# Nanobody edits against a helical surface of a Sel1 repeat family protein

The surface considered here lies on the helices of a bacterial Sel1 repeat family protein. It is mostly greasy, with aromatic and aliphatic side chains forming its middle and charged or polar groups scattered among them. The binder is a nanobody, which meets its target mainly through three loops, CDR1, CDR2 and CDR3. Structures and outcomes alike are computed, not measured; they are plausible but remain untested.

Target sequence: MNNYTKTLADGLSAYEQRNYKQAAEIWAVLANQGDAEAQFSLGVMFKNGIGVPQNDTEAMGWLRKSADQNHEHAKLIVDVIDRESEDNVPVPPQS

Starting nanobody sequence: QVQLVESGGGLVQAGGSLRLSCAASGSIFRNSLQGWYRQAPGKERELVAAIVYGGLVFYADSVKGRFTISRDNAKNTVYLQMNSLKPEDTAVYYCNFHKSKKSVGQKEYKRYWGKGTPVTVSS

Folding the sequences together gives this model.
Amino acid sequence: MNNYTKTLADGLSAYEQRNYKQAAEIWAVLANQGDAEAQFSLGVMFKNGIGVPQNDTEAMGWLRKSADQNHEHAKLIVDVIDRESEDNVPVPPQS
Amino acid sequence: QVQLVESGGGLVQAGGSLRLSCAASGSIFRNSLQGWYRQAPGKERELVAAIVYGGLVFYADSVKGRFTISRDNAKNTVYLQMNSLKPEDTAVYYCNFHKSKKSVGQKEYKRYWGKGTPVTVSS
Repeated sequence: MNNYTKTLADGLSAYEQRNYKQAAEIWAVLANQGDAEAQFSLGVMFKNGIGVPQNDTEAMGWLRKSADQNHEHAKLIVDVIDRESEDNVPVPPQS
Repeated sequence: QVQLVESGGGLVQAGGSLRLSCAASGSIFRNSLQGWYRQAPGKERELVAAIVYGGLVFYADSVKGRFTISRDNAKNTVYLQMNSLKPEDTAVYYCNFHKSKKSVGQKEYKRYWGKGTPVTVSS
């Protein structure tokens, strides 16, 4: 493990070893530094309550930050959730 | 040319099962986030399932408990196992790989979309 600079892969390694709290901590550092994939991963962890207590507000905060950086999965999750309180609007397939 | 190859769609009766596959080259597959999306005519495209670092998964509420995303790193393939299918699951299903670049000073995500595989669930 890189003791001076954490990477996305370090969070993955912790997660694979079932060290979920550590994975969330590593990804939280990267997410606070602006990494969109870390923000997405941390958001999903809060959504599912894995490594952190389940928290929809925290999950959406991280997912919106990731979506604002054009993370494709985060954009679609946020878009679907925002539209669940309004009428559905058709979206054509993208290619 | 890098291609995503989707397969496994088709016509199935309600209550049935299908397994979708999406294969990619190893260079696309490694360190990518993978997702399955669907779009029915006249409906929003929606994320159905995604697999995140370490095998953590996300499922749309409408498919939770019925669909399972998984991956086979040896075959560079991601799967969507769809059980207990309903007519409302009828859609074109697309896989998407979202790859982070490791370039210094540049955060660029390469996005790869399949052409889609149609799924029709009859009542």

On the target, the greasy part comprises Leu12, Tyr15, Trp27, Phe40, Val44, Met45, Leu76, Ile77, Val80 and Ile81. Ser41, Asn48 and His73 add polarity, Lys47 and Arg83 positive charge, and Glu72 and Glu84 negative charge. The starting nanobody has no pose the model is sure of, so its contacts cannot be read. It serves as the first baseline, and each variant is compared with the best design so far.

1. The first variant combines Gly54→Ser in CDR2 with Tyr109→Trp in CDR3. Predicted binding is reduced, and the baseline stays. The first edit adds a small hydroxyl group; the second exchanges a phenol for a larger indole. Neither design has a dependable pose, so contacts cannot explain the result or separate the two edits.

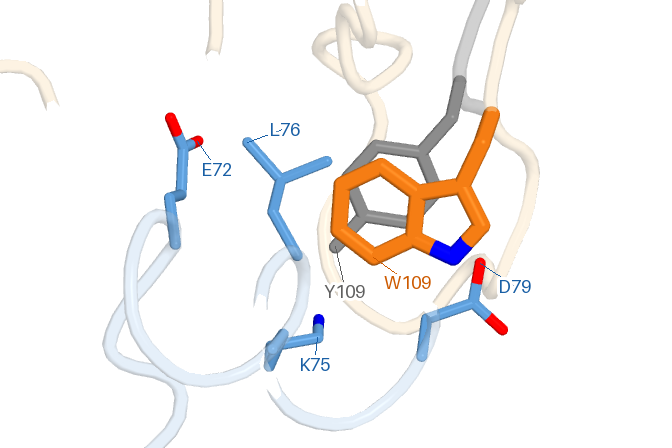
Close-up of Tyr109→Trp, with the old side chain in gray, the new one in orange and target residues Glu72, Lys75, Leu76 and Asp79 in blue; the old binder is laid onto the new pose. Only one of the repeated predictions is pictured each time, with dashes for its possible hydrogen bonds; the description keeps to bonds found in a majority of the models.

2. Leu56→Arg, in CDR2, is disfavored by the calculation, and the baseline is kept. The edit replaces a compact, greasy side chain with a long, positively charged one. No reliable contacts exist before or after, but a charge is probably a poor match for a largely nonpolar surface.

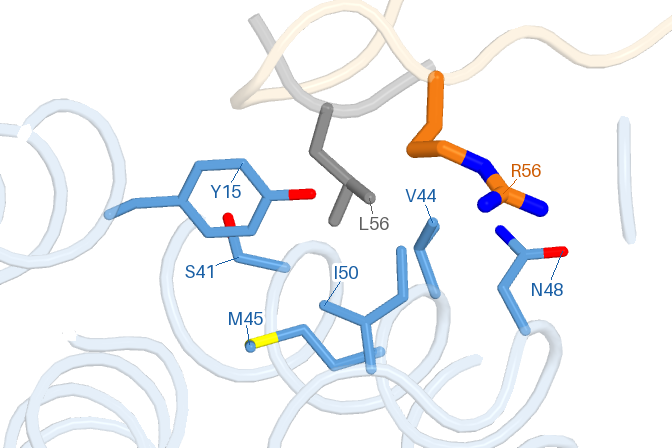
Close-up of Leu56→Arg, with target residues Tyr15, Ser41, Val44, Met45, Asn48 and Ile50.

3. Leu33→Arg in CDR1 is paired with Ser100→Val in CDR3, and the modelled interface deteriorates. The baseline does not change. One edit introduces a positive charge, while the other trades a small polar side chain for a greasy one. With no trustworthy pose on either side, the loss cannot be assigned to either edit.

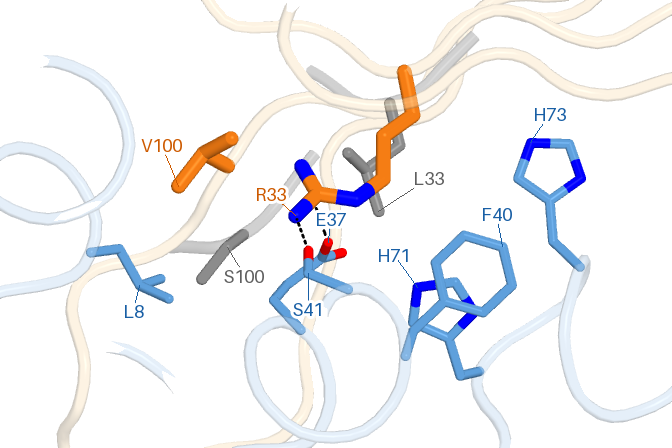
Close-up of Leu33→Arg and Ser100→Val, with target residues Leu8, Glu37, Phe40, Ser41, His71 and His73.

4. Three edits come together here: Val52→Tyr and Tyr53→Val in CDR2, and Asn96→Tyr in CDR3. Predicted binding is essentially unchanged, so the baseline stays. The first two move an aromatic ring from position 53 to position 52, and the third adds another ring. The model still finds no definite pose, leaving no contacts to interpret.

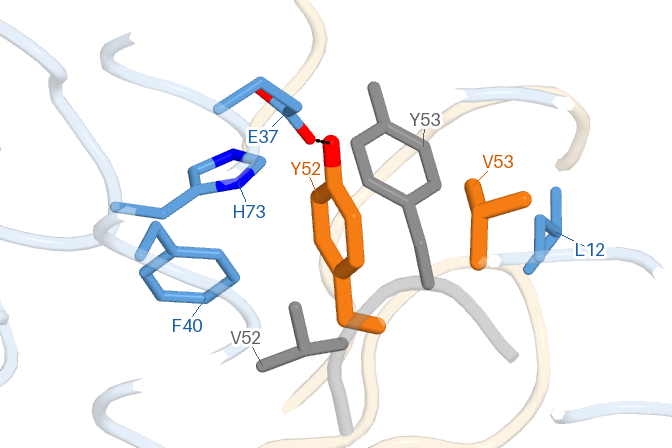
Close-up of Tyr53→Val and Val52→Tyr, with target residues Leu12, Glu37, Phe40 and His73; the old binder is laid onto the new pose.

5. Val52→Phe and Tyr53→His, neighbors in CDR2, improve the modelled interface, and this variant becomes the baseline. A confident pose now appears. Phe52 rests against the target's Phe40, His73 and Ile77, whereas His53 makes only marginal contact with Leu12. A plausible reason is that phenylalanine offers more greasy, aromatic surface than valine, although the two edits are not tested apart.

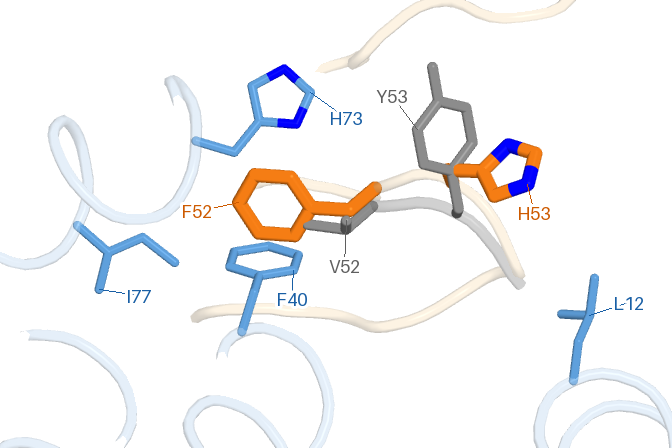
Close-up of Tyr53→His and Val52→Phe, with target residues Leu12, Phe40, His73 and Ile77; the old binder is laid onto the new pose.

6. With Phe52→Gln and Phe58→Met, both in CDR2, predicted binding is greatly reduced; the baseline stands. Before the edits, Phe52 covers Phe40, His73 and Ile77 on the target, and Phe58 covers Ile77 and Val80. Afterward the confident pose is gone. Both edits remove an aromatic ring, and glutamine is also polar, which probably suits this greasy area badly. The pair does not show how much each edit costs.

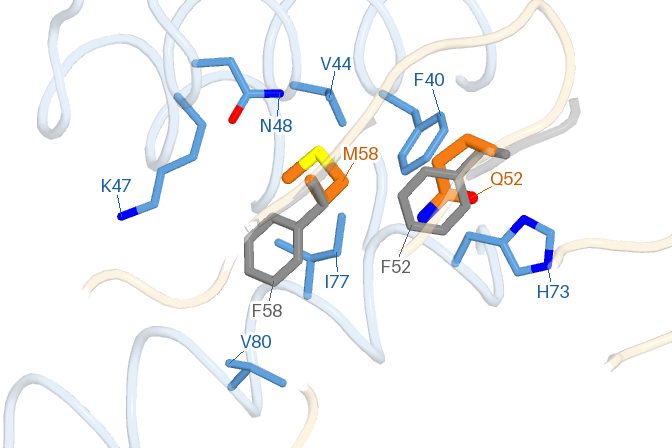
Close-up of Phe52→Gln and Phe58→Met, with target residues Phe40, Val44, Lys47, Asn48, His73, Ile77 and Val80; the variant is laid onto the earlier design's pose.

7. Leu33→Thr in CDR1 joins Val104→Gly and Tyr109→Trp in CDR3. The set is favored by the calculation and becomes the baseline. Position 33 touches the target's His73 before and after, while position 104 has no lasting target contact in either design. Tyr109 lies against Glu72; Trp109 keeps that contact and adds His73, perhaps because its ring system is larger. The binder's unedited His98 also gains a hydrogen bond to His73. Credit remains shared among the three edits.

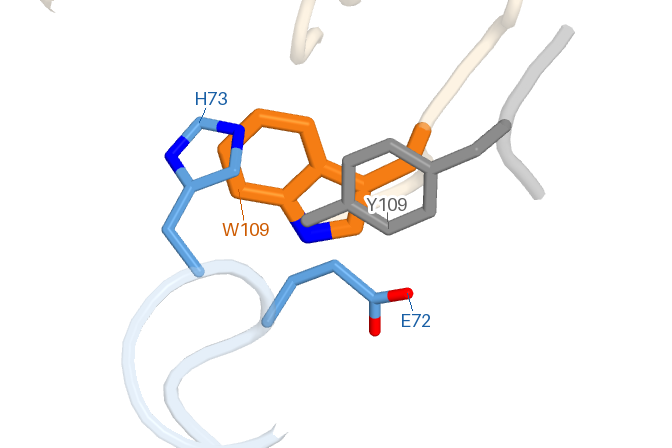
Close-up of Tyr109→Trp, with target residues Glu72 and His73.

8. Phe52→Gly, a single edit in CDR2, sharply reduces predicted binding, so the baseline is retained. Phe52 had been in contact with the target's Phe40, His73 and Ile77, and without its side chain the confident pose disappears. Because nothing else changes, the loss belongs to this edit: the model appears to rely on the greasy aromatic surface that glycine lacks.

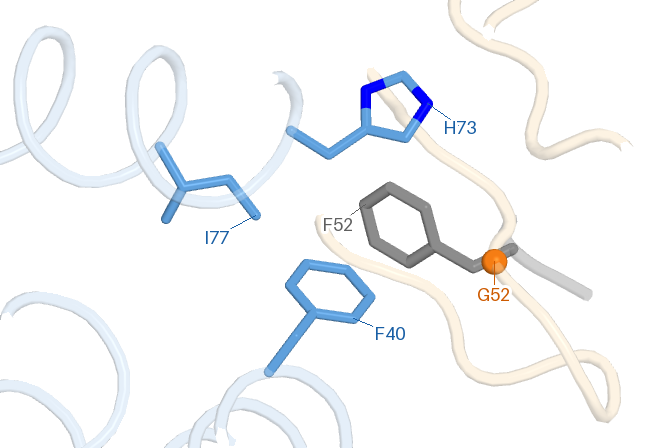
Close-up of Phe52→Gly, with target residues Phe40, His73 and Ile77.

9. Thr33→Asn in CDR1 is combined with Gly54→Met and Phe58→Leu in CDR2, and the modelled interface deteriorates severely. The baseline is unchanged. It has Thr33 against the target's His73, Gly54 in slight contact with Leu12, Tyr15 and Glu16, and Phe58 against Ile77, Val80 and Ile81. All of this is lost with the confident pose. Leucine is greasy but has no aromatic ring, which may contribute, yet the three edits cannot be separated.

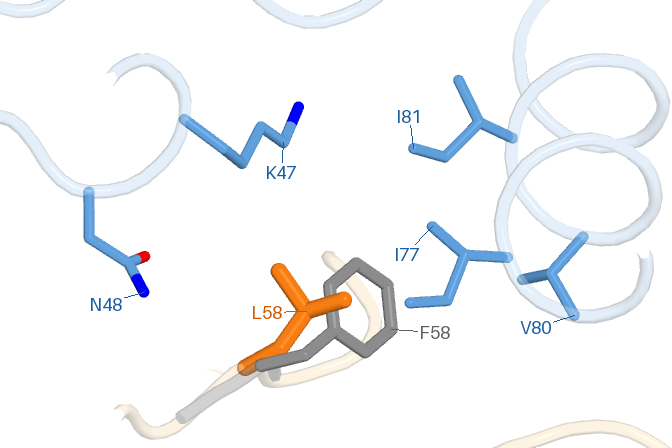
Close-up of Phe58→Leu, with target residues Lys47, Asn48, Ile77, Val80 and Ile81.

10. Phe58→Thr, tested alone in CDR2, is strongly disfavored by the calculation and is not carried forward. Phe58 covers the target's aliphatic trio of Ile77, Val80 and Ile81; with threonine, the model no longer offers a confident pose. The likely reason is that threonine is too small and too polar to replace the ring on this greasy patch.

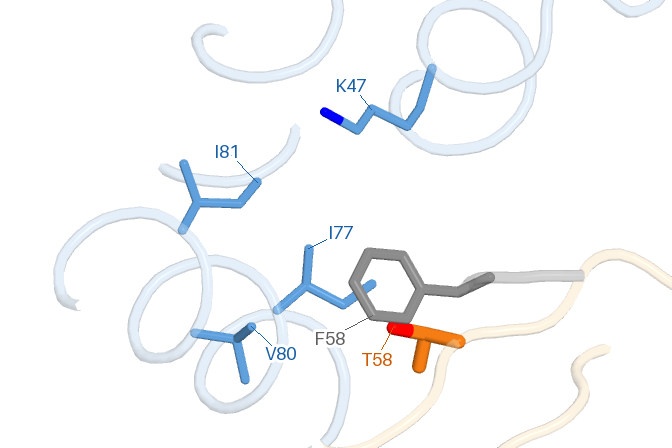
Close-up of Phe58→Thr, with target residues Lys47, Ile77, Val80 and Ile81.

11. Trp109→Tyr, a lone edit in CDR3, reduces predicted binding, and the baseline keeps its tryptophan. Tyr109 still lies against the target's Glu72 and gains a hydrogen bond to it, but loses His73. Elsewhere, Thr33 gains a hydrogen bond to His73, while contacts from His53 to Leu12, Phe58 to Ile81 and Asp61 to Glu84 are lost. The new polar contacts apparently do not make up for tryptophan's larger aromatic surface and the contacts lost around it.

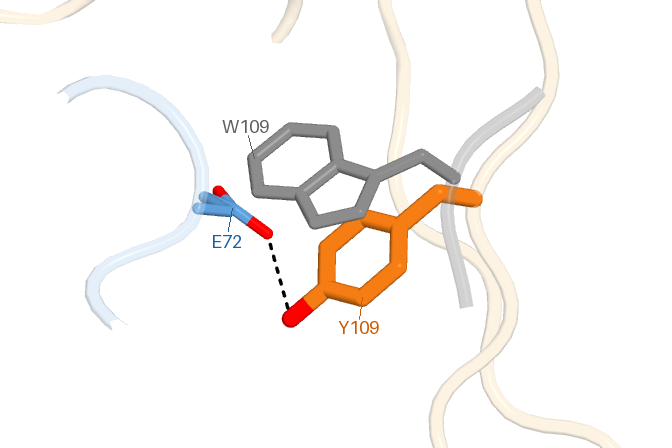
Close-up of Trp109→Tyr, with target residue Glu72; the old binder is laid onto the new pose.

12. Thr33→Leu in CDR1 and Leu56→Phe in CDR2 together cause a large drop in predicted binding, leaving the baseline in place. Thr33 touches the target's His73, and Leu56 sits among Tyr15, Trp27, Ser41 and Val44. The confident pose is lost. An earlier baseline carried Leu33 in a confident pose, so the bulkier Phe56 may be the greater problem, but this pair does not prove it.

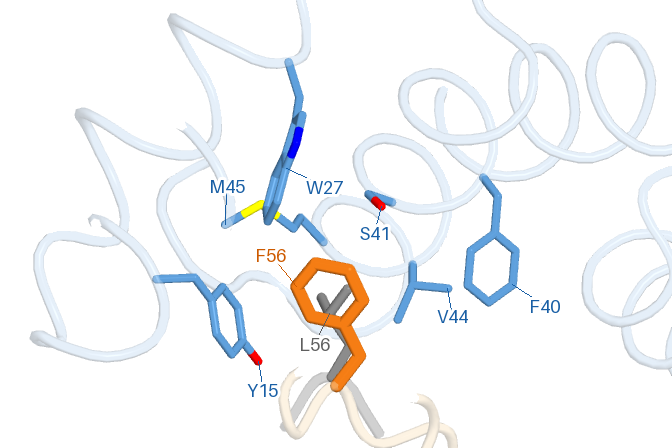
Close-up of Leu56→Phe, with target residues Tyr15, Trp27, Phe40, Ser41, Val44 and Met45.

13. Gly54→Ser and Val57→Thr, both in CDR2, improve the modelled interface and enter the baseline. Position 54 retains slight contact with the target's Leu12 and Tyr15 but no longer with Glu16. Position 57 keeps its hydrogen bond to Asn48, which comes from the binder's backbone and so does not depend directly on the side chain. His53 loses its contact with Leu12. These contacts do not explain the gain.

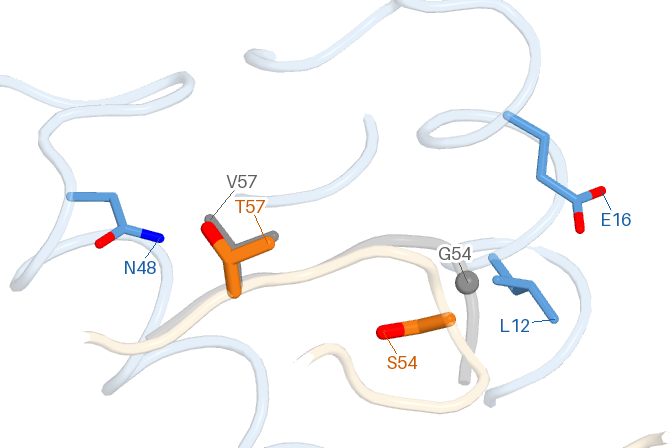
Close-up of Val57→Thr and Gly54→Ser, with target residues Leu12, Glu16 and Asn48.

14. Lys101→Val, in CDR3, is favored by the calculation and becomes part of the baseline. Neither side chain has a lasting contact with the target. The only recorded change is a loss elsewhere, the salt bridge between the binder's Asp61 and the target's Lys47. The edit is isolated, so the gain is its own, but the contacts give no reason for it.

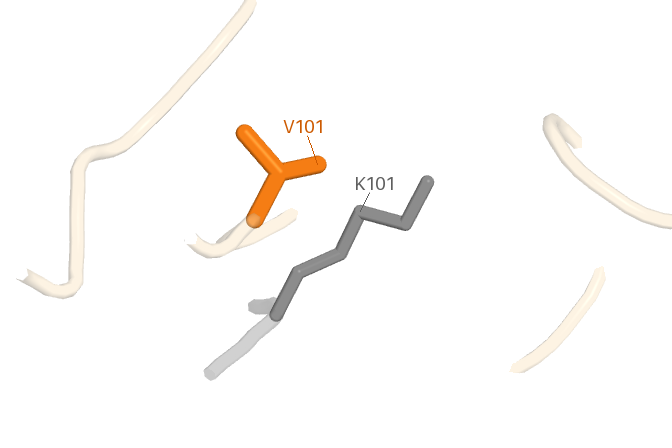
Close-up of Lys101→Val, with no target residue close enough to be drawn.

15. Ser103→Arg, also in CDR3, leaves predicted binding about the same, and the baseline keeps serine. Position 103 has no steady target contact with either side chain. Even a large change in size and charge can plausibly matter little where the target is out of reach.

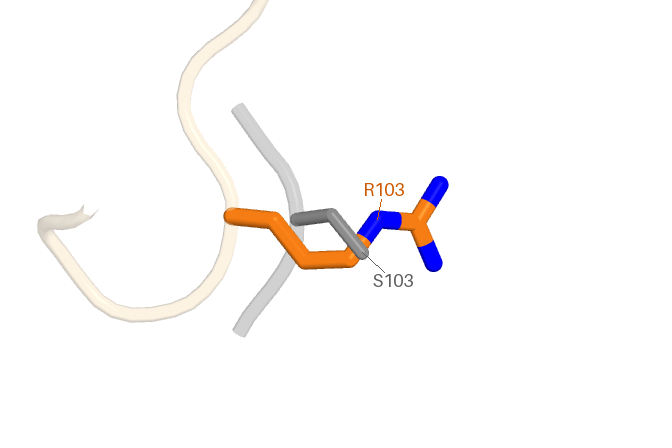
Close-up of Ser103→Arg, with no target residue close enough to be drawn.

16. Thr57→Asn in CDR2 and Trp109→Tyr in CDR3 are tried together, and predicted binding falls steeply. The baseline is not replaced. In it, the backbone at Thr57 hydrogen-bonds to the target's Asn48, and Trp109 covers Glu72 and His73; the variant has no dependable pose. Losing tryptophan's larger aromatic surface probably contributes, as the same edit was unfavorable alone in an earlier baseline. The share due to Asn57 is unknown.

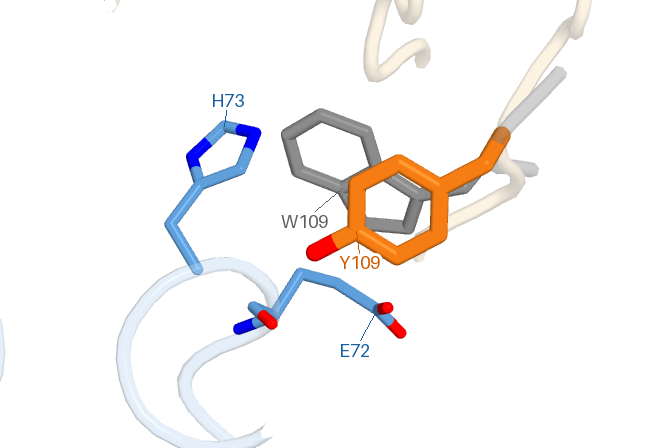
Close-up of Trp109→Tyr, with target residues Glu72 and His73; the variant is laid onto the earlier design's pose.

The best design overall is therefore the baseline set by Lys101→Val. Its predicted binding is far better than that of the starting nanobody, and its modelled interface is confident.

Final nanobody sequence: QVQLVESGGGLVQAGGSLRLSCAASGSIFRNSTQGWYRQAPGKERELVAAIFHSGLTFYADSVKGRFTISRDNAKNTVYLQMNSLKPEDTAVYYCNFHKSVKSGGQKEWKRYWGKGTPVTVSS

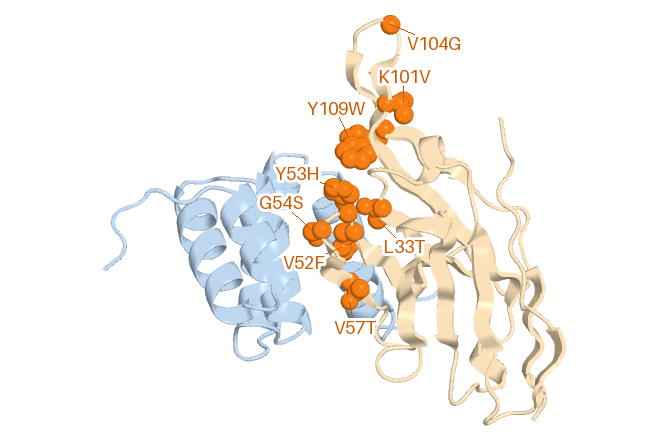
The whole final complex, with the target in pale blue, the binder in pale orange and the side chains that differ from the start as orange spheres.

For this target, the predictions favor a greasy, aromatic core in CDR2. Phe52, against Phe40, His73 and Ile77, and Phe58, against Ile77, Val80 and Ile81, carry it: glycine at 52 and threonine at 58 are each very costly alone. Leu56 suits the pocket formed by Tyr15, Ser41 and Val44; arginine is disfavored there, and phenylalanine is suspect. Trp109 is preferred to tyrosine beside Glu72 and His73. Around His73, Thr33 and His98 supply hydrogen bonds, though the benefit of threonine at 33 is not isolated. The backbone of residue 57 bonds to Asn48, and the framework's Leu47 adds greasy contact with Leu76 and Val80. Two spots remain imperfect, with the binder's Asp61 near Glu84 and its Lys64 near Lys47, each a pairing of like charges. The predictions advise against shrinking the aromatic core or making it polar, while Lys101→Val shows that an edit beyond the contacts can also help, for reasons the model leaves open.